Substitutions in a nanobody directed at A-type ATP synthase subunit C

The nanobody covers a largely helical surface of A-type ATP synthase subunit C (atpC) from Archaeoglobus fulgidus, where aromatic and aliphatic patches lie among many charged side chains. All structures and outcomes described here come from computational prediction, and none from an experiment.

Target sequence: MITMIYKGNRAAWAYIVARTKVMKSRLLKPEDFRKLLNMEFDEIVRYIGETEYKKEIDELGYKFTGPRLLDHALYANLARTYRKLIEVSFGASKFLIMKYLEKWDVWNIINIIRGKMANVQPEVVDDILVPAGERDMDFWKTLLVKDIEEIVKSFEGTPYYEPLSKIGSEDMSKIEDGLYKVYYRELLKLNPSDFAMKLFLDFIKMEIDIRNVKTLLRLKAEDATPDEIMECTIPGGYELTEEELRKLAAMPIDEMIKALEGYWFWNDVQIEGKEVAAVEIEFDKVWIKTISKRASNYPLSILPVLQYIVLKKVEVDNLRVLGWGKYYGLPSEEIERQMVIL

Starting nanobody sequence: QVQLQESGGGLVQAGGSLRLSCTTSGRTLLTYAFSWFRQAPGEEREFVGAISSSGGRTYYADSVKGRFTISRDNAKNTFYLQMNSLKTEDTAVYYCAAKYVYQDFVYPVEYDYWGQGTQVTVSS

Predicted complex (target, then binder):
């Protein structure tokens, strides 16, 4: 059913890729981040207020100050940008963009529930919601005032209900992992009926590999058992299949690291002498390099669009790290170490 | 499986000192940054301070700077808050929280694990 309506159209890809190139040209460059790292928090907000984020900074500046202004503006801009991408797309491109961006529903669900559990005011959670799909901001704001049981009921009839129904009987981390497992499982059900769909599915499987290698390294460093590791991984990777993950999870960490050298994501990764968190940033850099190279190799496809979606998120994450770091007085070197800049 | 538990709360006179502990169970959280938050009745949960995963960097809210000290003992999987020169305004439920990954401070909603809280009451 769904696969019948998603045959590629070269004109549709050419159009969305051209629109995406314009949007990508407005992303902050490494030079911009070098300037920002030398600024104080208020200077950063003013600088960002003269960029793609101007609309949000201007609209929110009369009501919010400090890190809340910046975060709210960043996430509001992210949402507007993703909705614009959907708006200017059609046919197969629109379907795939919407399916990929459904990840933000998982983000919103998780943060709303975490907020309830930590007794966080709904207004604070609202600062970081990203209504990037068919569920609009009114839907998400309605959930902010519901209790957890009502939130779970709001997802009855969707695949997300199954993990959500386990709140209270399982650790929240397992619920969150379950939500992402549902998201990726539903994407992997799409039929690779043509080359365009194959490019999309390969991208998803490689993204799963990146997520899983980070999980594997983190949990091995924490002395998790192989069974615990397998519970936390997402099925359906590109090279890190469930069988491969099970073998790696059973190895001593030194042997495992050596075995990882044979996978696609090991290119240019520098592990020696680094803590786990720093290694995860290296995998993020490898992922960005890989999606950029693949997008260059297949320029009339979904890949340039997915590249932009990822790069925009990375920019928002970098600005968040920068803003909070400067606000609390971290040294610029410490802030830069937590950023993903290529 | 992974749980945080605060201890060491109680009643103390203004000007006194108290030491809170946060112990992890399940897996060790050596790669996690830890933060202390506090919440008085009817108020939002307020950031108190944080310590990086390595223990090399500590950060404090202005209201407690110079009076509170955060430390960690990775061998014991324990995270500490030493509170000196306590004031009645310090009365609150104190929570420890842990965040995996690089950022030492984010919104409370972004912390991966929270403790159940321990009551600190400072009498005049």

Residues are numbered sequentially along each chain, not by an antibody scheme. Every substitution is made in the nanobody, and each step is compared with the reference, the best design up to that point.

1. Methionine is put in place of Phe105, a CDR3 residue that rests against target Trp324 and Tyr328. The variant is less likely to bind, by the model, and the starting design remains the reference. No reliable arrangement of the complex emerges, so the methionine's contacts are unknown. A flexible chain may be a poor substitute for a flat ring on this aromatic patch.

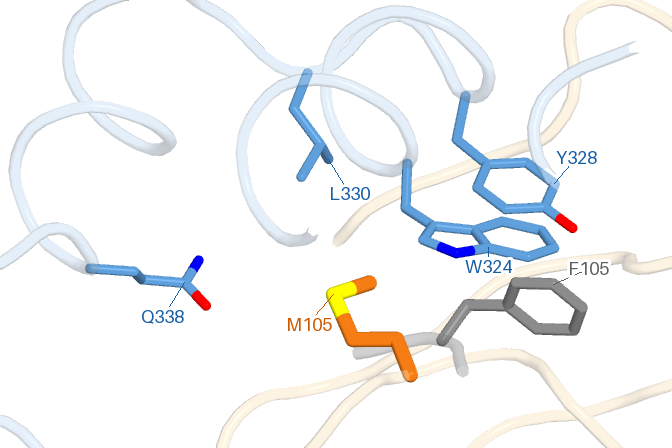
Methionine (orange) in place of Phe105 (gray), with target Trp324, Tyr328, Leu330 and Gln338 in blue. Throughout, dashed lines are the polar contacts of just the one model drawn; some don't hold up in repeat predictions, and the text doesn't count them.

2. Serine goes in place of Tyr107 in CDR3. The tyrosine touches target Arg68, Asp71, Val124, Ile128 and Trp324 and hydrogen-bonds to Asp127. The substitution is predicted to stabilize the complex and is carried forward. Ser107 stays against target Trp324 and hydrogen-bonds to Arg320. The nanobody also shifts, and its Arg27 moves away from the like-charged target Arg218, exchanging a salt bridge with Glu222 for one with Asp171. Despite its many contacts, the bulky tyrosine may have prevented a better overall fit.

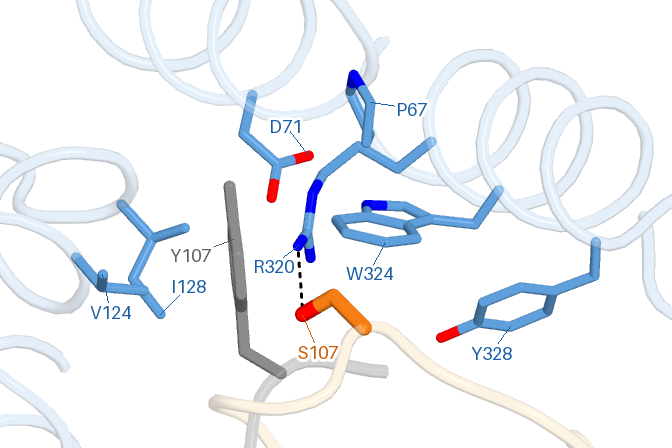
Serine in place of Tyr107, with target residues including Asp71, Ile128, Arg320 and Trp324.

3. This step combines asparagine in place of Gln103 with serine in place of Asp104, both in CDR3. Gln103 only grazes target Val321 and Gln338, while the backbone of Asp104 hydrogen-bonds to that same glutamine. Predicted stability is about the same, and neither substitution is kept. In a shifted pose, Asn103 hydrogen-bonds to target Glu334 and Ser104 preserves the backbone bond. Salt bridges made by nanobody Arg27 and Arg57 are lost, perhaps offsetting the new contact.

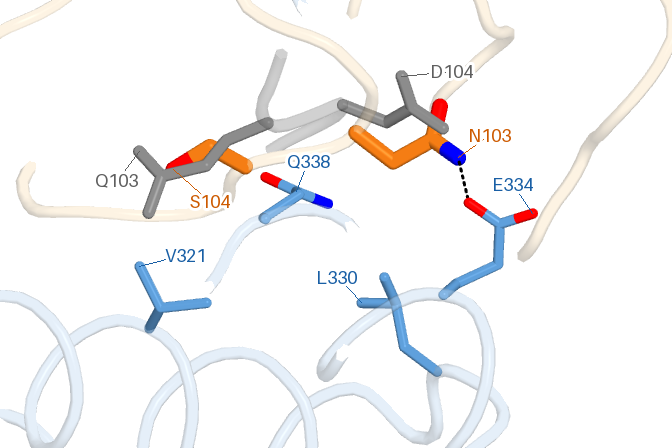
Asparagine and serine in place of Gln103 and Asp104, with the old nanobody overlaid on the new pose and target Val321, Leu330, Glu334 and Gln338 drawn.

4. Histidine is introduced in place of Tyr59 in CDR2, along with tyrosine in place of Asp104. Tyr59 lies against target Leu330 and Glu334 and, like the backbone of Asp104, hydrogen-bonds to target Gln338. By the model, binding is about as likely as before, so the reference stands. The pose moves, and His59 touches only target Leu330, while Tyr104 hydrogen-bonds to target Glu334 and leans on Gln338. Gains and losses may cancel, although the two effects cannot be separated.

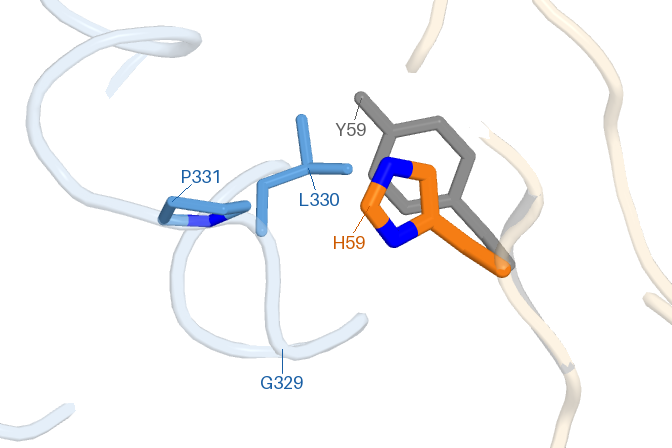
Histidine in place of Tyr59, with the old nanobody overlaid on the new pose and target Gly329, Leu330 and Pro331 drawn.

5. Serine is tried in place of Tyr113, a CDR3 residue in marginal contact with target Asp171. This is predicted to destabilize the complex and is dropped. Ser113 has no persistent partner on the target, and nanobody Arg57 and Tyr59 lose contacts. The tyrosine's own slight contact does not explain the result; its ring may help support the shape of the loop.

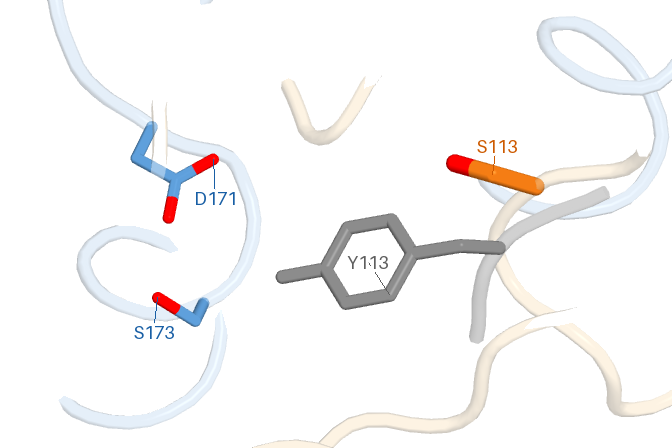
Serine in place of Tyr113, with target Asp171 and Ser173.

6. Methionine again goes in place of Phe105, this time with Ser107 present. Here the ring sits among target Val321, Gly325, Tyr328, Leu330 and Gln338. The model rates the variant far less likely to bind, and phenylalanine stays. Once more the nanobody cannot be placed with confidence. The larger penalty may reflect the broader, mostly nonpolar pocket that the ring fills in this reference.

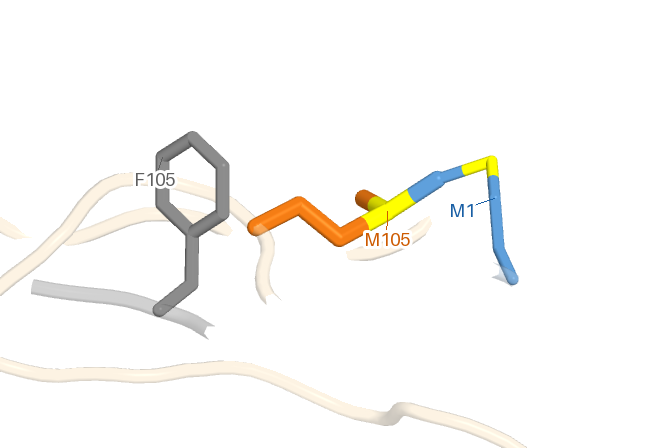
Methionine in place of Phe105, with the old nanobody overlaid on the new pose and target Met1 drawn.

7. Serine in place of Leu30 in CDR1 is paired with tryptophan in place of Asp104. Leu30 just brushes target Glu222, and Asp104 offers only its backbone bond to target Gln338. Together they are predicted to stabilize the complex greatly, and both enter the reference. Trp104 lies against target Tyr328, whereas Ser30 lightly touches target Ala221 and Glu222. The nanobody repositions, forming salt bridges from its Arg27 to target Glu222 and from its Glu44 to target Arg68. Added aromatic packing is a plausible contributor, but neither substitution is tested alone, so the credit belongs to the pair.

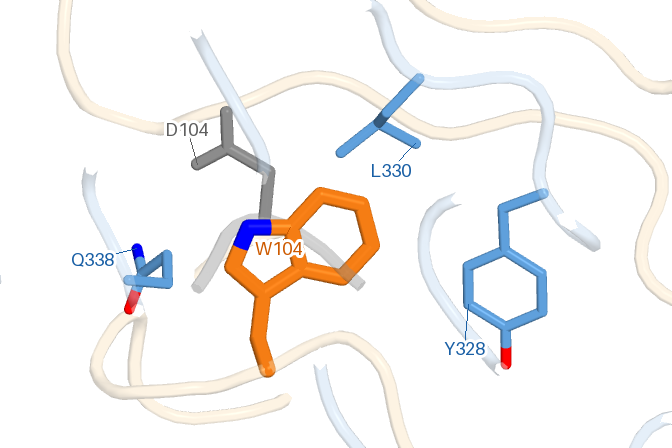
Tryptophan in place of Asp104, with the old nanobody overlaid on the new pose and target Tyr328, Leu330 and Gln338 drawn.

8. Lysine is put in place of Gln103, which now contacts target Val321 and Gln338 and shares backbone-mediated hydrogen bonds with the latter. The modelled likelihood of binding hardly changes, and the reference is retained. Lys103 forms salt bridges with target Asp284 and Asp317 but gives up packing and a hydrogen bond at Gln338. Those losses, or the cost of stripping water from the charges, may balance the gain.

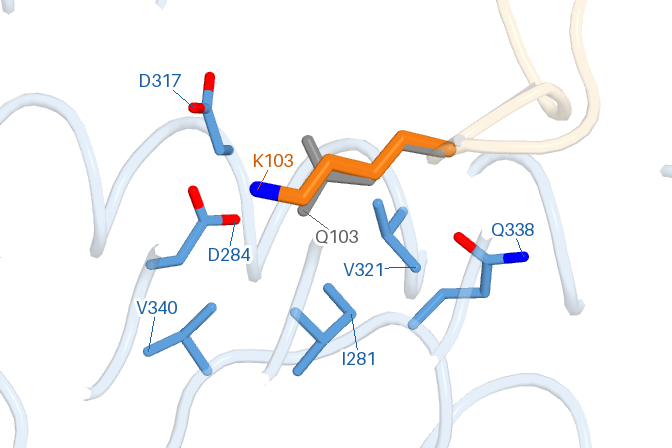
Lysine in place of Gln103, with target residues including Asp284, Asp317, Val321 and Gln338.

9. Histidine is tried in place of Gln103, starting from the same contacts with target Val321 and Gln338. The complex is predicted to be about equally stable, and histidine is not adopted. It reproduces the glutamine's interactions and also touches target Asp317, without a salt bridge. Such similar contacts probably account for the similar result.

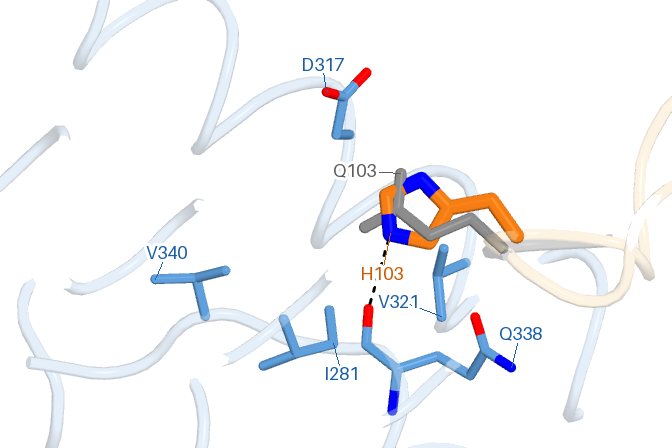
Histidine in place of Gln103, with target residues including Asp317, Val321 and Gln338.

10. Threonine goes in place of Val109, a CDR3 residue nestled against target Asn111, Val124, Val125 and Ile128. By the model, the variant is about as likely to bind as the reference, which keeps valine. Thr109 contacts target Val120, Val124 and Val125. Its similar size and branching appear to suit this aliphatic patch despite the added hydroxyl.

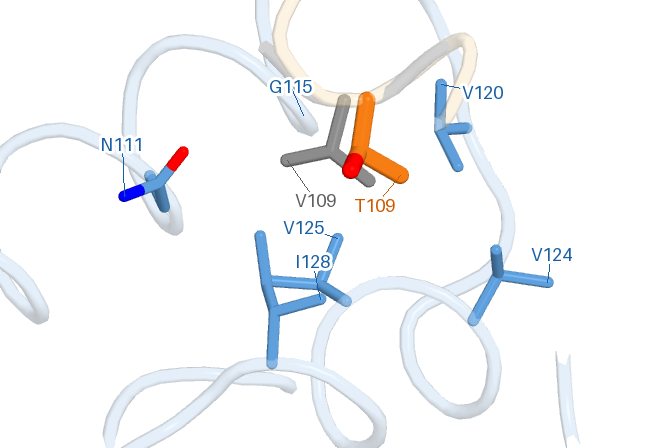
Threonine in place of Val109, with target residues including Val120, Val124, Val125 and Ile128.

11. Arginine is introduced in place of Gln103, which still adjoins target Val321 and Gln338. The variant is slightly more likely to bind, by the model, and becomes the reference. Arg103 forms a salt bridge with target Asp317 while preserving the glutamine's packing and hydrogen bonds. Lysine supplies the charge pairing and histidine preserves the contacts, but only arginine does both, which may explain its small advantage.

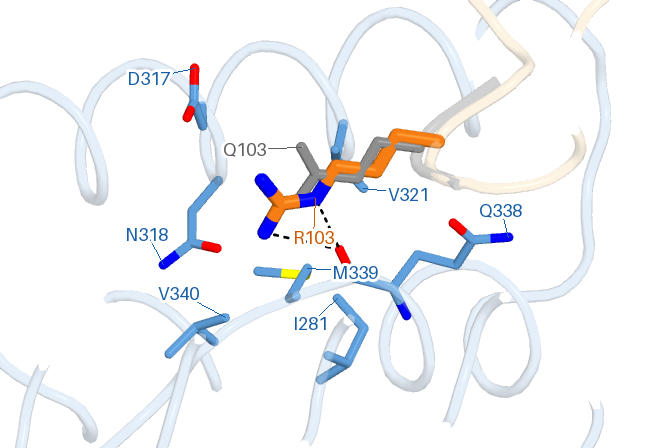
Arginine in place of Gln103, with target residues including Asp317, Val321 and Gln338.

12. Phenylalanine is put in place of Glu110 in CDR3. The glutamate lies near the like-charged target Asp71, touches Ile128, forms a salt bridge with Arg320 and hydrogen-bonds through its backbone to Arg114. The substitution is predicted to destabilize the complex severely and is discarded. Phe110 rests on target Val125 and Ile128 but makes neither polar link. The pairing with target Arg320 seems to be worth much more than extra nonpolar contact or relief from repulsion.

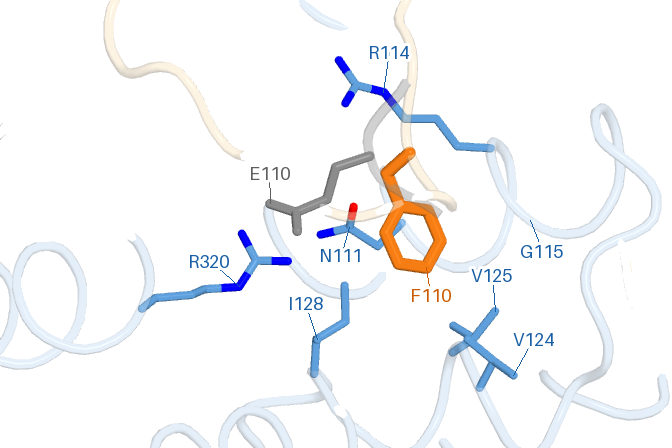
Phenylalanine in place of Glu110, with target residues including Arg114, Val125, Ile128 and Arg320.

13. Methionine is tried in place of Ser107, whose only partner at this stage is target Trp324. Binding becomes far less likely, by the model, so serine remains. Met107 reaches target Ile128 as well as Trp324, but nanobody Glu44 and Arg45 lose their respective links to target Arg68 and Asn119. Since tyrosine also ranks below serine, a large side chain here probably disturbs how the rest of the nanobody sits.

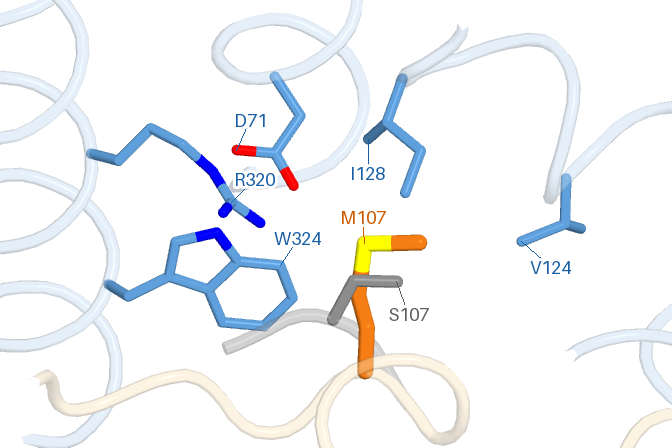
Methionine in place of Ser107, with target residues including Ile128, Arg320 and Trp324.

14. Lysine goes in place of Thr31, a CDR1 residue that touches and hydrogen-bonds to target Glu222. Predicted stability is essentially unchanged, and threonine is kept. Lys31 lies along target Ala221, Glu222 and Val276 without forming a salt bridge. Its wider contact may simply compensate for the lost hydrogen bond.

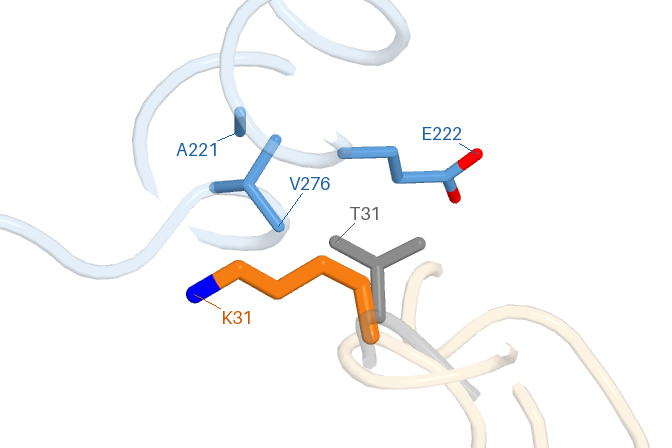
Lysine in place of Thr31, with target Ala221, Glu222 and Val276.

The best design is the reference from step 11, which differs from the start by Ser30, Arg103, Trp104 and Ser107. By the model, it is far more likely to bind than the starting nanobody, and its interface is predicted with confidence.

Final nanobody sequence: QVQLQESGGGLVQAGGSLRLSCTTSGRTLSTYAFSWFRQAPGEEREFVGAISSSGGRTYYADSVKGRFTISRDNAKNTFYLQMNSLKTEDTAVYYCAAKYVYRWFVSPVEYDYWGQGTQVTVSS

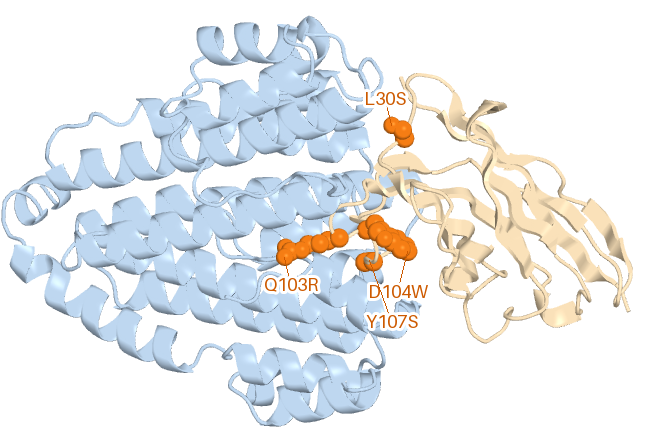
The whole final complex, with the target in pale blue, the nanobody in pale orange and the side chains that differ from the start as orange spheres.

The predictions favor a binder whose CDR3 carries the interface, placing aromatic rings on the patch formed by target Val321, Trp324, Gly325, Tyr328 and Leu330. Phenylalanine is preferred at nanobody position 105, and tryptophan at 104 is favored in combination with serine at 30. Charge pairs flank these rings: Glu110 with target Arg320 appears important, while Arg103 with target Asp317 brings at most a slight gain. Position 107 does best with a small residue such as serine. There is more freedom at 109, which accepts valine or threonine, and at 31, which accepts threonine or lysine.

The predictions argue against methionine at 105, bulky side chains at 107, phenylalanine in place of the acid at 110, and trimming Tyr113 to serine even though it scarcely meets the target. On this surface, they tend to reward a side chain that fits with the rest of the interface over one that merely adds contacts of its own.